# Exploring a minibinder for the chromophore lyase CpcS/CpeS

The target is chromophore lyase CpcS/CpeS from Cyanobacteriota.

Target sequence: MNIEEFFQLSAGKWFSHRTSHHLADKQFEHGKSDIIIETLAVDHPEVIKLCQMYEIAPDSASCGARVTWNGTEPEKSNGYTVLVSIPDADNSTEGKLLRQMDHAEKTLVVRRYKIDSDDALTLTTEYGTIWSEERLWFASPNLRMRTSVLKRSDGFSVASFTSEIRMGGSPPAAKASETANSASS

Starting binder: MKFEFDPNMTEEEIEELVDEVIESGADREDLLELSRLVNRNYAYPYENKNSKGDGDFYHRLQIKILIALV

Predicted structure:
Amino acid sequence: MNIEEFFQLSAGKWFSHRTSHHLADKQFEHGKSDIIIETLAVDHPEVIKLCQMYEIAPDSASCGARVTWNGTEPEKSNGYTVLVSIPDADNSTEGKLLRQMDHAEKTLVVRRYKIDSDDALTLTTEYGTIWSEERLWFASPNLRMRTSVLKRSDGFSVASFTSEIRMGGSPPAAKASETANSASS
Amino acid sequence: MKFEFDPNMTEEEIEELVDEVIESGADREDLLELSRLVNRNYAYPYENKNSKGDGDFYHRLQIKILIALV
């Protein structure tokens, strides 16, 4: 699977259930959200704007997505972000992943992506004394799984596991060809 | 090294198996395989409601494996 196929399979509406473990005090936290993922064309204004913010040529982008969430537990919360993949020139299984920063985030931080031979997407970030890793994979077309760790210089701070179930029952076909009409068969 | 879950295992037996695999010094490939097996027992509650235990228990098992991976 390449990064474009990963973005396409991610498109849709998801019910997300996250469990987080704070290692210092051994506390577990749970969160639930509805998530909508929409792919964006590489010439979409939001994709171009994000590339320009990171000072990256927009024609280097391979895919974009808008991710919208509505948290329902423990409290109602909502938001959205834009993601853009920038493949490495000679190896599209690795590259940069750009993310739209919100007002509270003061520093642009570039994540690296890698798609492993098992079709898992690994995202890594290093910033100062903080390292983080996320792994995302599809256990089935309708079940997306995610692990996340945040490590400080003195050890791991937070580890989390997320399961995301597709709502509405069917994964998108890869762009669902222009003739994707169930009436034909 | 092969890992198998019996559908009749209790949550305690499943957790003990996960602990044994981690404590045996399993490498990254074995830990990822363990995670996939745990996922198979967990995924069914979301898709068909036939899994044993609740999602929180299986999420805690996955976190334990995750800590061992890194």

Every structure and binding outcome here is a computed prediction, with no experimental measurement behind it.

## Design 1

Binder isoleucine 63 goes to tyrosine and valine 70 to leucine. Ile63, in helix 3, rests against the target's Thr19, His21, Phe28, Ser160 and Phe161, while the terminal Val70 touches target Val149 and Phe156.

All told, the variant is predicted to bind more weakly, so the starting binder remains the working design. No reliable pose emerges. Tyrosine may be too bulky for its surroundings, but the pairing obscures the cause.

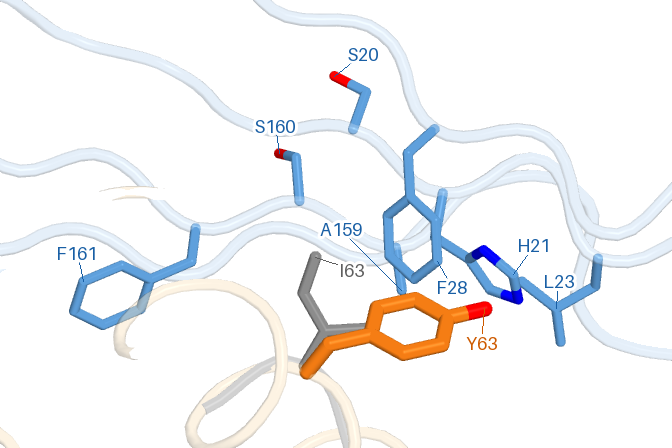
Isoleucine 63 to tyrosine, overlaid on the earlier pose near target His21, Phe28 and Phe161, with the old side chain gray, the new one orange and target residues blue. Only one of the repeated predictions is pictured each time, with dashes for its possible hydrogen bonds; the text follows the consensus of the predictions, so the two can differ.

## Design 2

Binder glutamate 47, in helix 2, goes to histidine. The glutamate hydrogen-bonds to target Ser140.

Predicted binding seems level with the working design, which stays. Histidine only grazes Ser140, suggesting that the hydrogen bond contributes little.

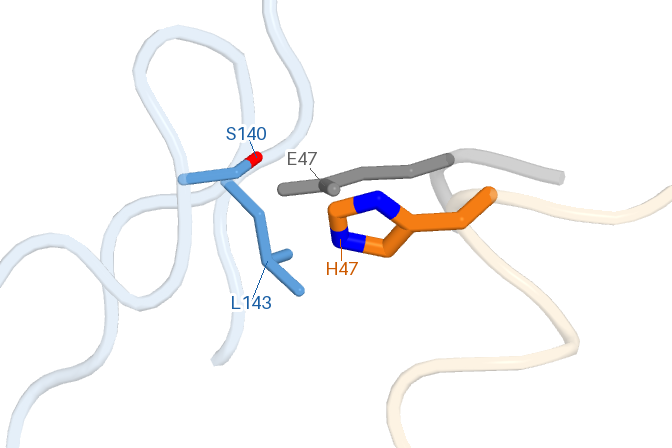
Glutamate 47 to histidine near target Ser140 and Leu143, with the old binder overlaid on the new pose.

## Design 3

Binder valine 70, beside target Val149 and Phe156, goes to leucine on its own.

The modelled effect on target engagement is an improvement, and this becomes the working design. Leucine keeps both partners, and its longer reach probably covers them better. Binder Asp56 also gains a hydrogen bond to target His17. The result points to tyrosine as the problem in Design 1.

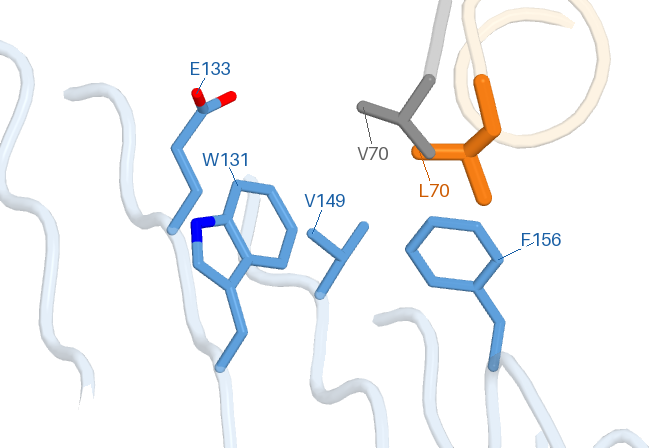
Valine 70 to leucine near target Val149 and Phe156.

## Design 4

Binder arginine 60, lying against target Phe28 from helix 3, goes to methionine.

The prediction is no gain and no loss, so arginine stays. Methionine makes the same contact, which presumably depends on a long side chain more than on charge.

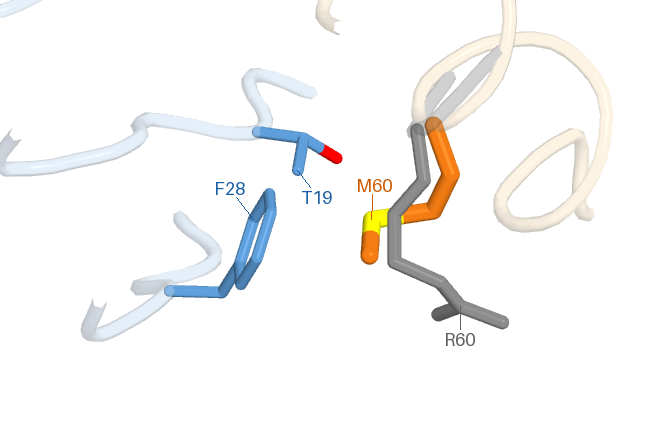
Arginine 60 to methionine near target Thr19 and Phe28.

## Design 5

Binder lysine 2 goes to arginine and histidine 59 to tyrosine. Lys2 has no lasting target contact. His59, in helix 3, sits against target His17, Thr19 and Phe161 and hydrogen-bonds to Thr19 and Ser163.

Per the model, the pair probably lowers affinity sharply, and it is dropped. No credible pose is found. Position 59 is the likelier cause, since tyrosine is larger and cannot mimic histidine's two ring nitrogens.

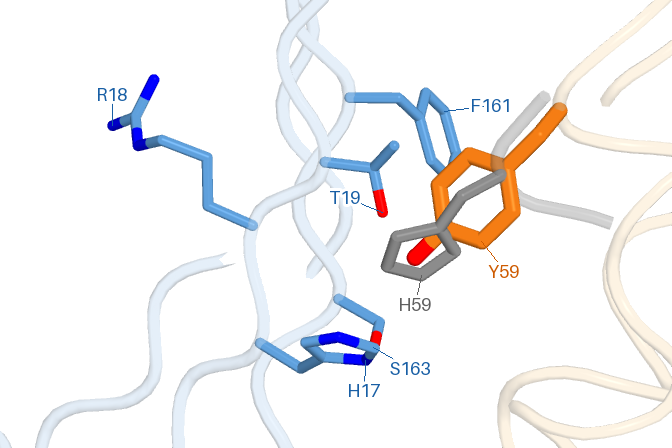
Histidine 59 to tyrosine near target His17, Thr19 and Ser163.

## Design 6

In binder helix 2, asparagine 39 goes to serine and glutamate 47 to aspartate. Asn39 brushes target Trp137, Met145 and Phe161; Glu47 now has no steady partner.

This variant is a better predicted binder and becomes the working design. Ser39 settles against Trp137 and Met145, while Asp47 makes no steady contact. Binder Arg28 gains a salt bridge to target Glu133, and binder Leu32 and Arg36 meet target Arg135 and Asp118, respectively, though binder Asp56 loses its contacts. The smaller serine may let helix 2 sit closer, but neither substitution is tested alone.

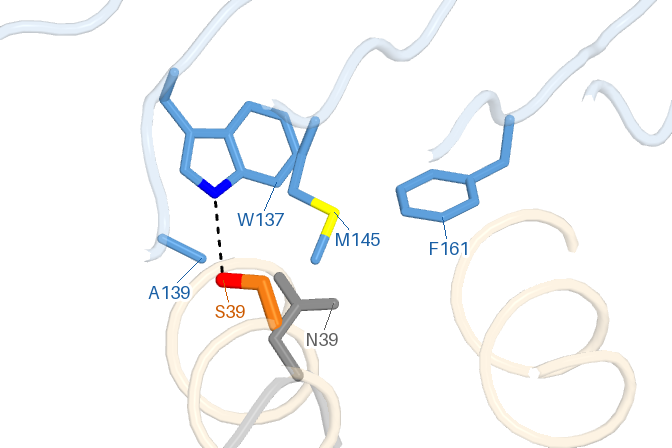
Asparagine 39 to serine near target Trp137 and Met145.

## Design 7

Binder glutamine 62 goes to asparagine and isoleucine 63 to leucine. Gln62 leans on target Phe161, and Ile63 on target Thr19, His21, Phe28 and Ser160.

All told, the variant is expected to bind more weakly and is set aside. Asn62 still touches Phe161, and Leu63 trades His21 for target Ala159 and Phe161. These contacts do not explain the decline.

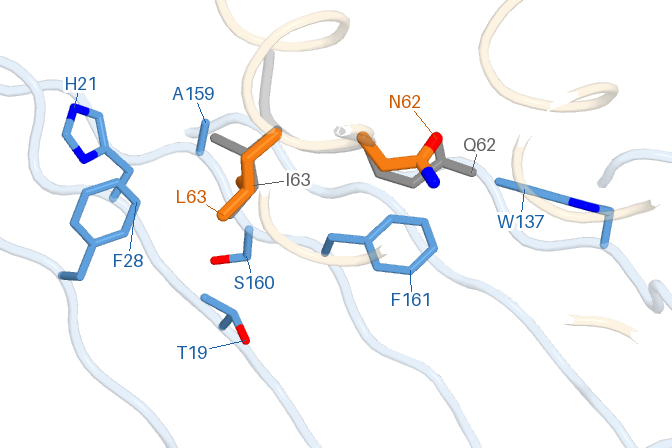
Glutamine 62 to asparagine and isoleucine 63 to leucine near target Phe28 and Phe161.

## Design 8

Binder leucine 32, which lies against target Arg135 from helix 2, goes to arginine.

Computed binding strength seems unchanged, so leucine stays. Arg32 forms a salt bridge with target Glu133 but brings its positive charge close to Arg135. Attraction and repulsion may cancel.

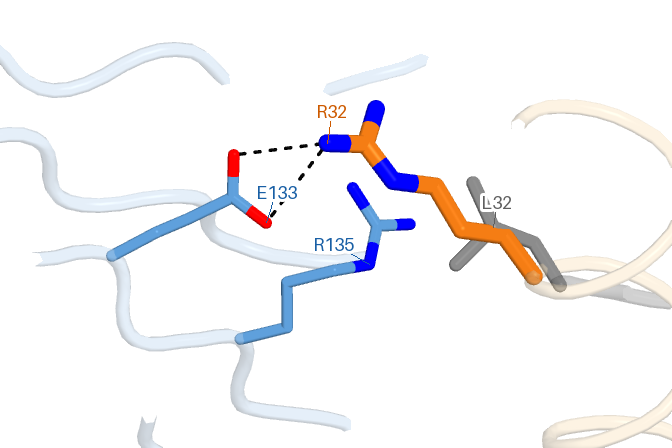
Leucine 32 to arginine near target Glu133 and Arg135.

## Design 9

Binder serine 51 goes to aspartate and glutamine 62 to asparagine. Ser51 sits in a loop without steady target contact; Gln62 touches target Phe161.

Modelled target engagement is reduced, and neither substitution is kept. Asp51 finds no partner, and Asn62 retains Phe161. With asparagine in both this design and Design 7, the shorter side chain is suspect, perhaps because it covers the aromatic ring less well.

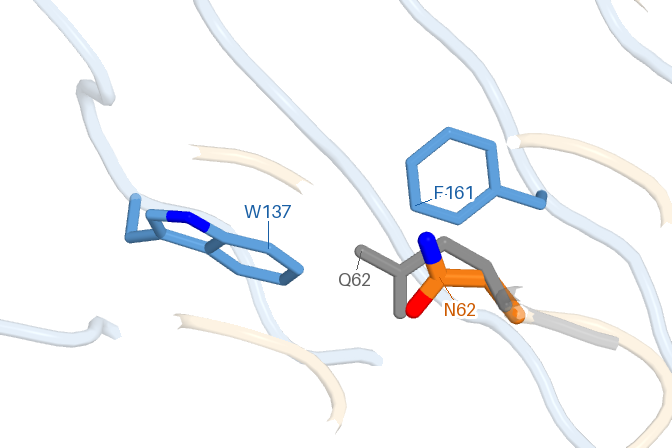
Glutamine 62 to asparagine near target Trp137 and Phe161.

## Design 10

Binder isoleucine 63 goes to leucine alone. The isoleucine contacts target Thr19, His21, Phe28 and Ser160.

The model sees neither gain nor loss, leaving the working design as it is. Leucine again exchanges His21 for target Ala159 and Phe161, apparently an even trade between equally sized side chains. That further implicates Asn62 in Design 7.

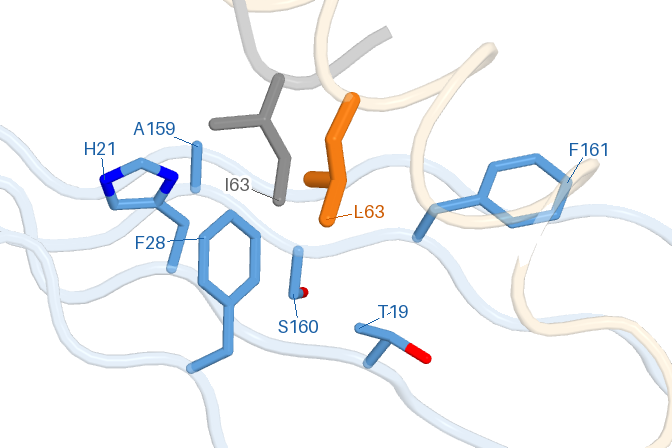
Isoleucine 63 to leucine near target Phe28, Ala159 and Phe161.

## Design 11

Binder isoleucine 63, in the same cluster around target Phe28, goes to valine.

Per the model, this probably lowers affinity, so isoleucine stays. Valine reaches only target His21 and Phe28, losing Thr19 and Ser160. One carbon fewer seems to leave the site underfilled.

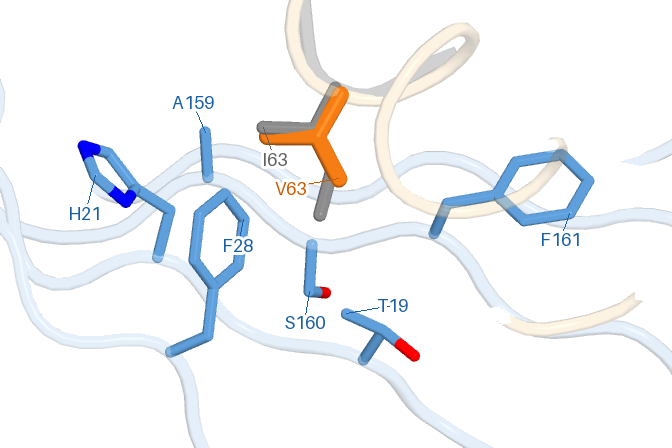
Isoleucine 63 to valine near target Thr19, His21 and Phe28.

## Design 12

Binder arginine 36 goes to lysine and isoleucine 63 to leucine. Ile63 has its usual partners around target Phe28. Arg36, in helix 2, makes a salt bridge and a backbone hydrogen bond with target Asp118 and lies against target Trp137, close to the like-charged Arg135.

This is a worse predicted binder and is not kept. Leu63 behaves as before. Lys36 preserves the salt bridge but loses the backbone bond and Trp137. Since leucine alone is neutral, the cost probably comes from losing arginine's flat, hydrogen-bonding guanidinium group.

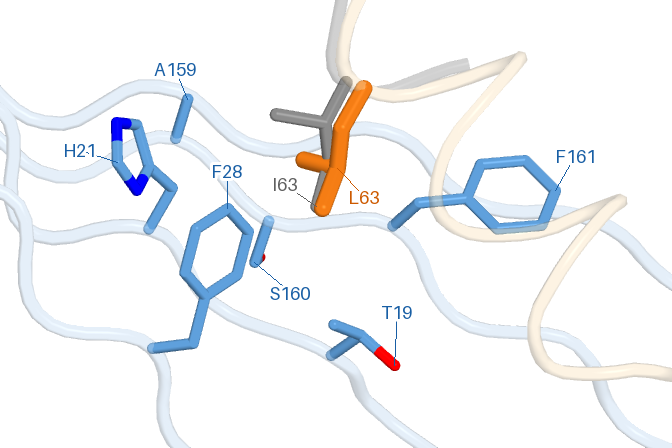
Isoleucine 63 to leucine near target Thr19, Phe28 and Phe161.

## Design 13

In binder helix 2, serine 39 goes to lysine and tyrosine 42 to serine. Ser39 nestles against target Trp137 and Met145, while Tyr42 has no consistent contact.

All told, the variant is predicted to bind far more weakly and is discarded. It has no dependable pose. A long, charged lysine may not fit that hydrophobic surface, though removing the tyrosine ring could also matter.

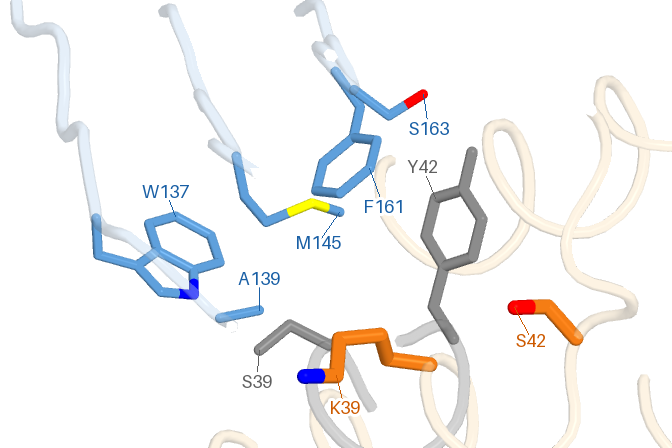
Serine 39 to lysine and tyrosine 42 to serine near target Trp137 and Met145.

## Design 14

Binder lysine 52 goes to arginine and leucine 66 to tyrosine. Lys52 is a loop residue with no steady partner. Leu66, in helix 3, covers target Thr147, Val149 and Ala159.

Predicted binding seems lower than for the working design, which stands. Arg52 makes no lasting contact. Tyr66 hydrogen-bonds to target Glu133 and swaps Ala159 for Ser148. Meanwhile, binder Arg28 loses its salt bridge to Glu133, and binder Arg36 and Ser39 lose target Trp137. The bulky ring may unseat helix 2.

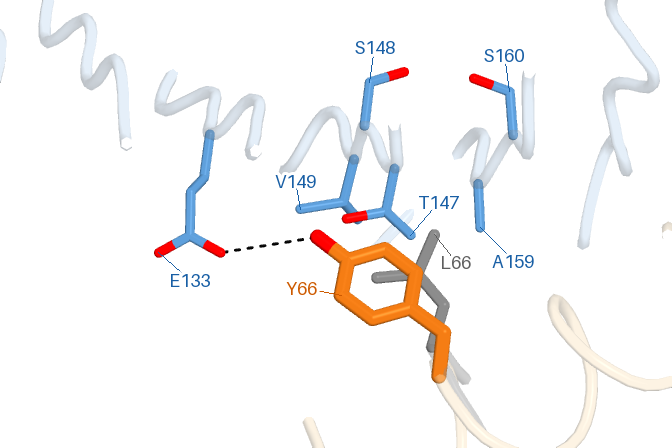
Leucine 66 to tyrosine near target Glu133, Thr147 and Val149.

## Design 15

Binder isoleucine 67, touching target His21 from helix 3, goes to methionine.

Modelled target engagement is comparable, and isoleucine is retained. Methionine touches target Leu23 instead, suggesting that this position accommodates different hydrophobic shapes.

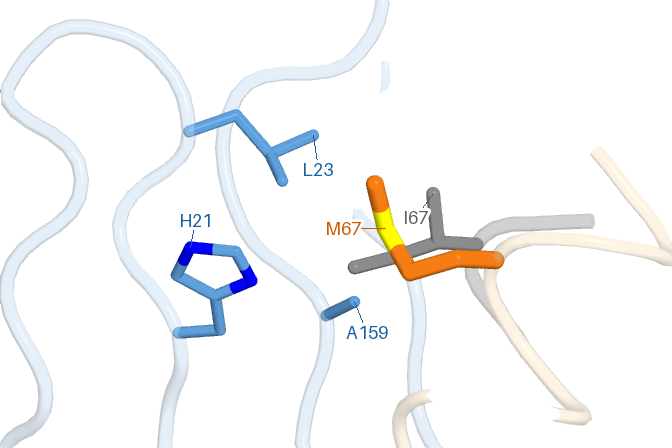
Isoleucine 67 to methionine near target His21 and Leu23.

## Design 16

Binder serine 35 goes to lysine and leucine 66 to serine. Ser35, in helix 2, skims target Trp137; Leu66 covers target Thr147, Val149 and Ala159.

The pair is dropped, with much worse predicted binding and no trustworthy pose. Ser66 would give up hydrophobic contact, while Lys35 could crowd Trp137. Either might be responsible.

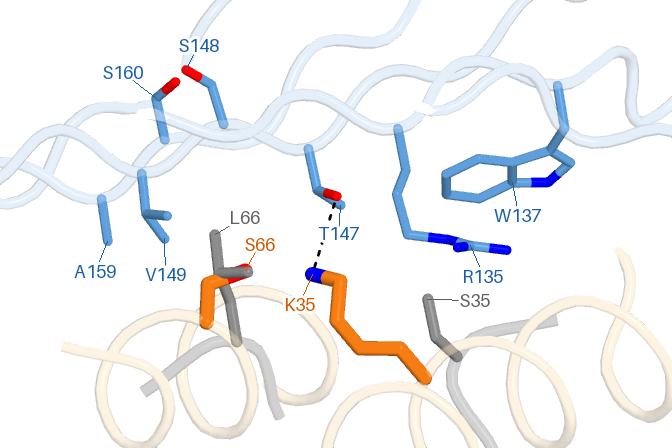
Serine 35 to lysine and leucine 66 to serine near target Trp137, Thr147 and Val149.

## Design 17

In binder helix 3, glycine 55 goes to valine and isoleucine 63 to leucine. Gly55 has no steady contact, and Ile63 touches target Thr19, His21, Phe28 and Ser160.

Per the model, the pair probably boosts affinity greatly, and both substitutions are kept. Val55 meets target His17, and Leu63 makes its familiar trade. Binder Tyr42 and Ala43 now reach target Leu143, with Ala43 also touching Ala139. Because leucine alone is neutral, valine likely drives the gain, possibly in concert with it. Valine adds hydrophobic surface and may stiffen a spot that glycine leaves flexible.

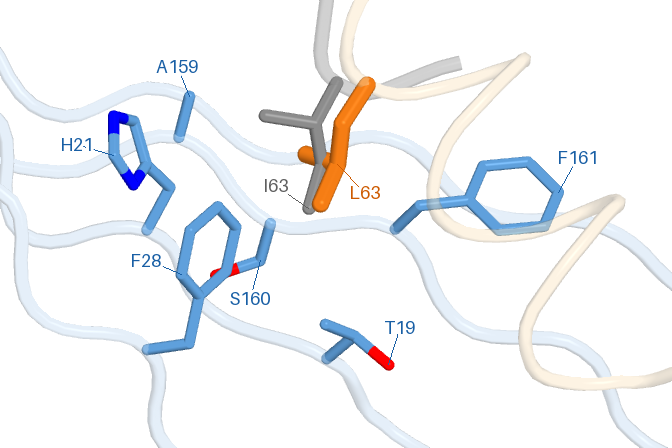
Isoleucine 63 to leucine near target Phe28, Ser160 and Phe161.

## What this target wants

Design 17 is the best overall, predicted to bind far better than the start. It carries Ser39, Asp47, Val55, Leu63 and Leu70.

Final binder: MKFEFDPNMTEEEIEELVDEVIESGADREDLLELSRLVSRNYAYPYDNKNSKGDVDFYHRLQLKILIALL

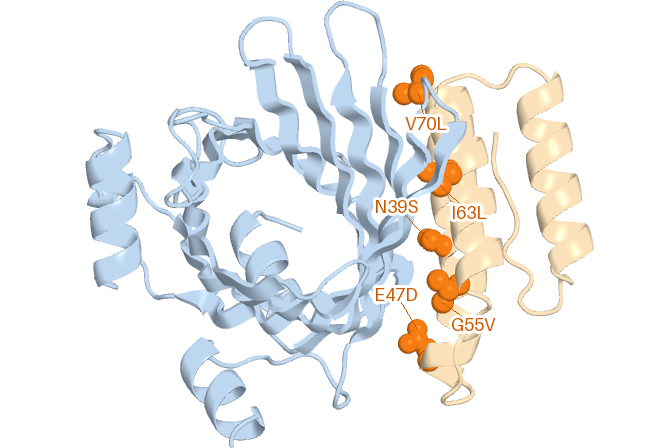
The final complex, with the target pale blue, the binder pale orange and side chains that differ from the start as orange spheres.

The predictions favor two helices lying across the target's strands. Along binder helix 3 and the tail, they favor medium-sized aliphatic side chains: valine at 55 against target His17, leucine or isoleucine at 63 by Phe28, and leucines at 66 and 70 around Val149. Binder His59 supplies hydrogen bonds to target Thr19 and Ser163, and Gln62 covers target Phe161.

On binder helix 2, they favor arginine at 36 for target Asp118 and a small serine at 39 against Trp137 and Met145. Binder Arg28 pairs with target Glu133, and binder Tyr42, Ala43 and Tyr46 gather around target Leu143. Binder positions 32, 47, 60 and 67 tolerate the alternatives tried.

The predictions disfavor valine at 63. On evidence from paired substitutions, they also caution against tyrosine at 59, 63 or 66, asparagine at 62, serine at 42 or 66, and lysine at 35, 36 or 39. Close fit appears to matter more here than an extra salt bridge or hydrogen bond.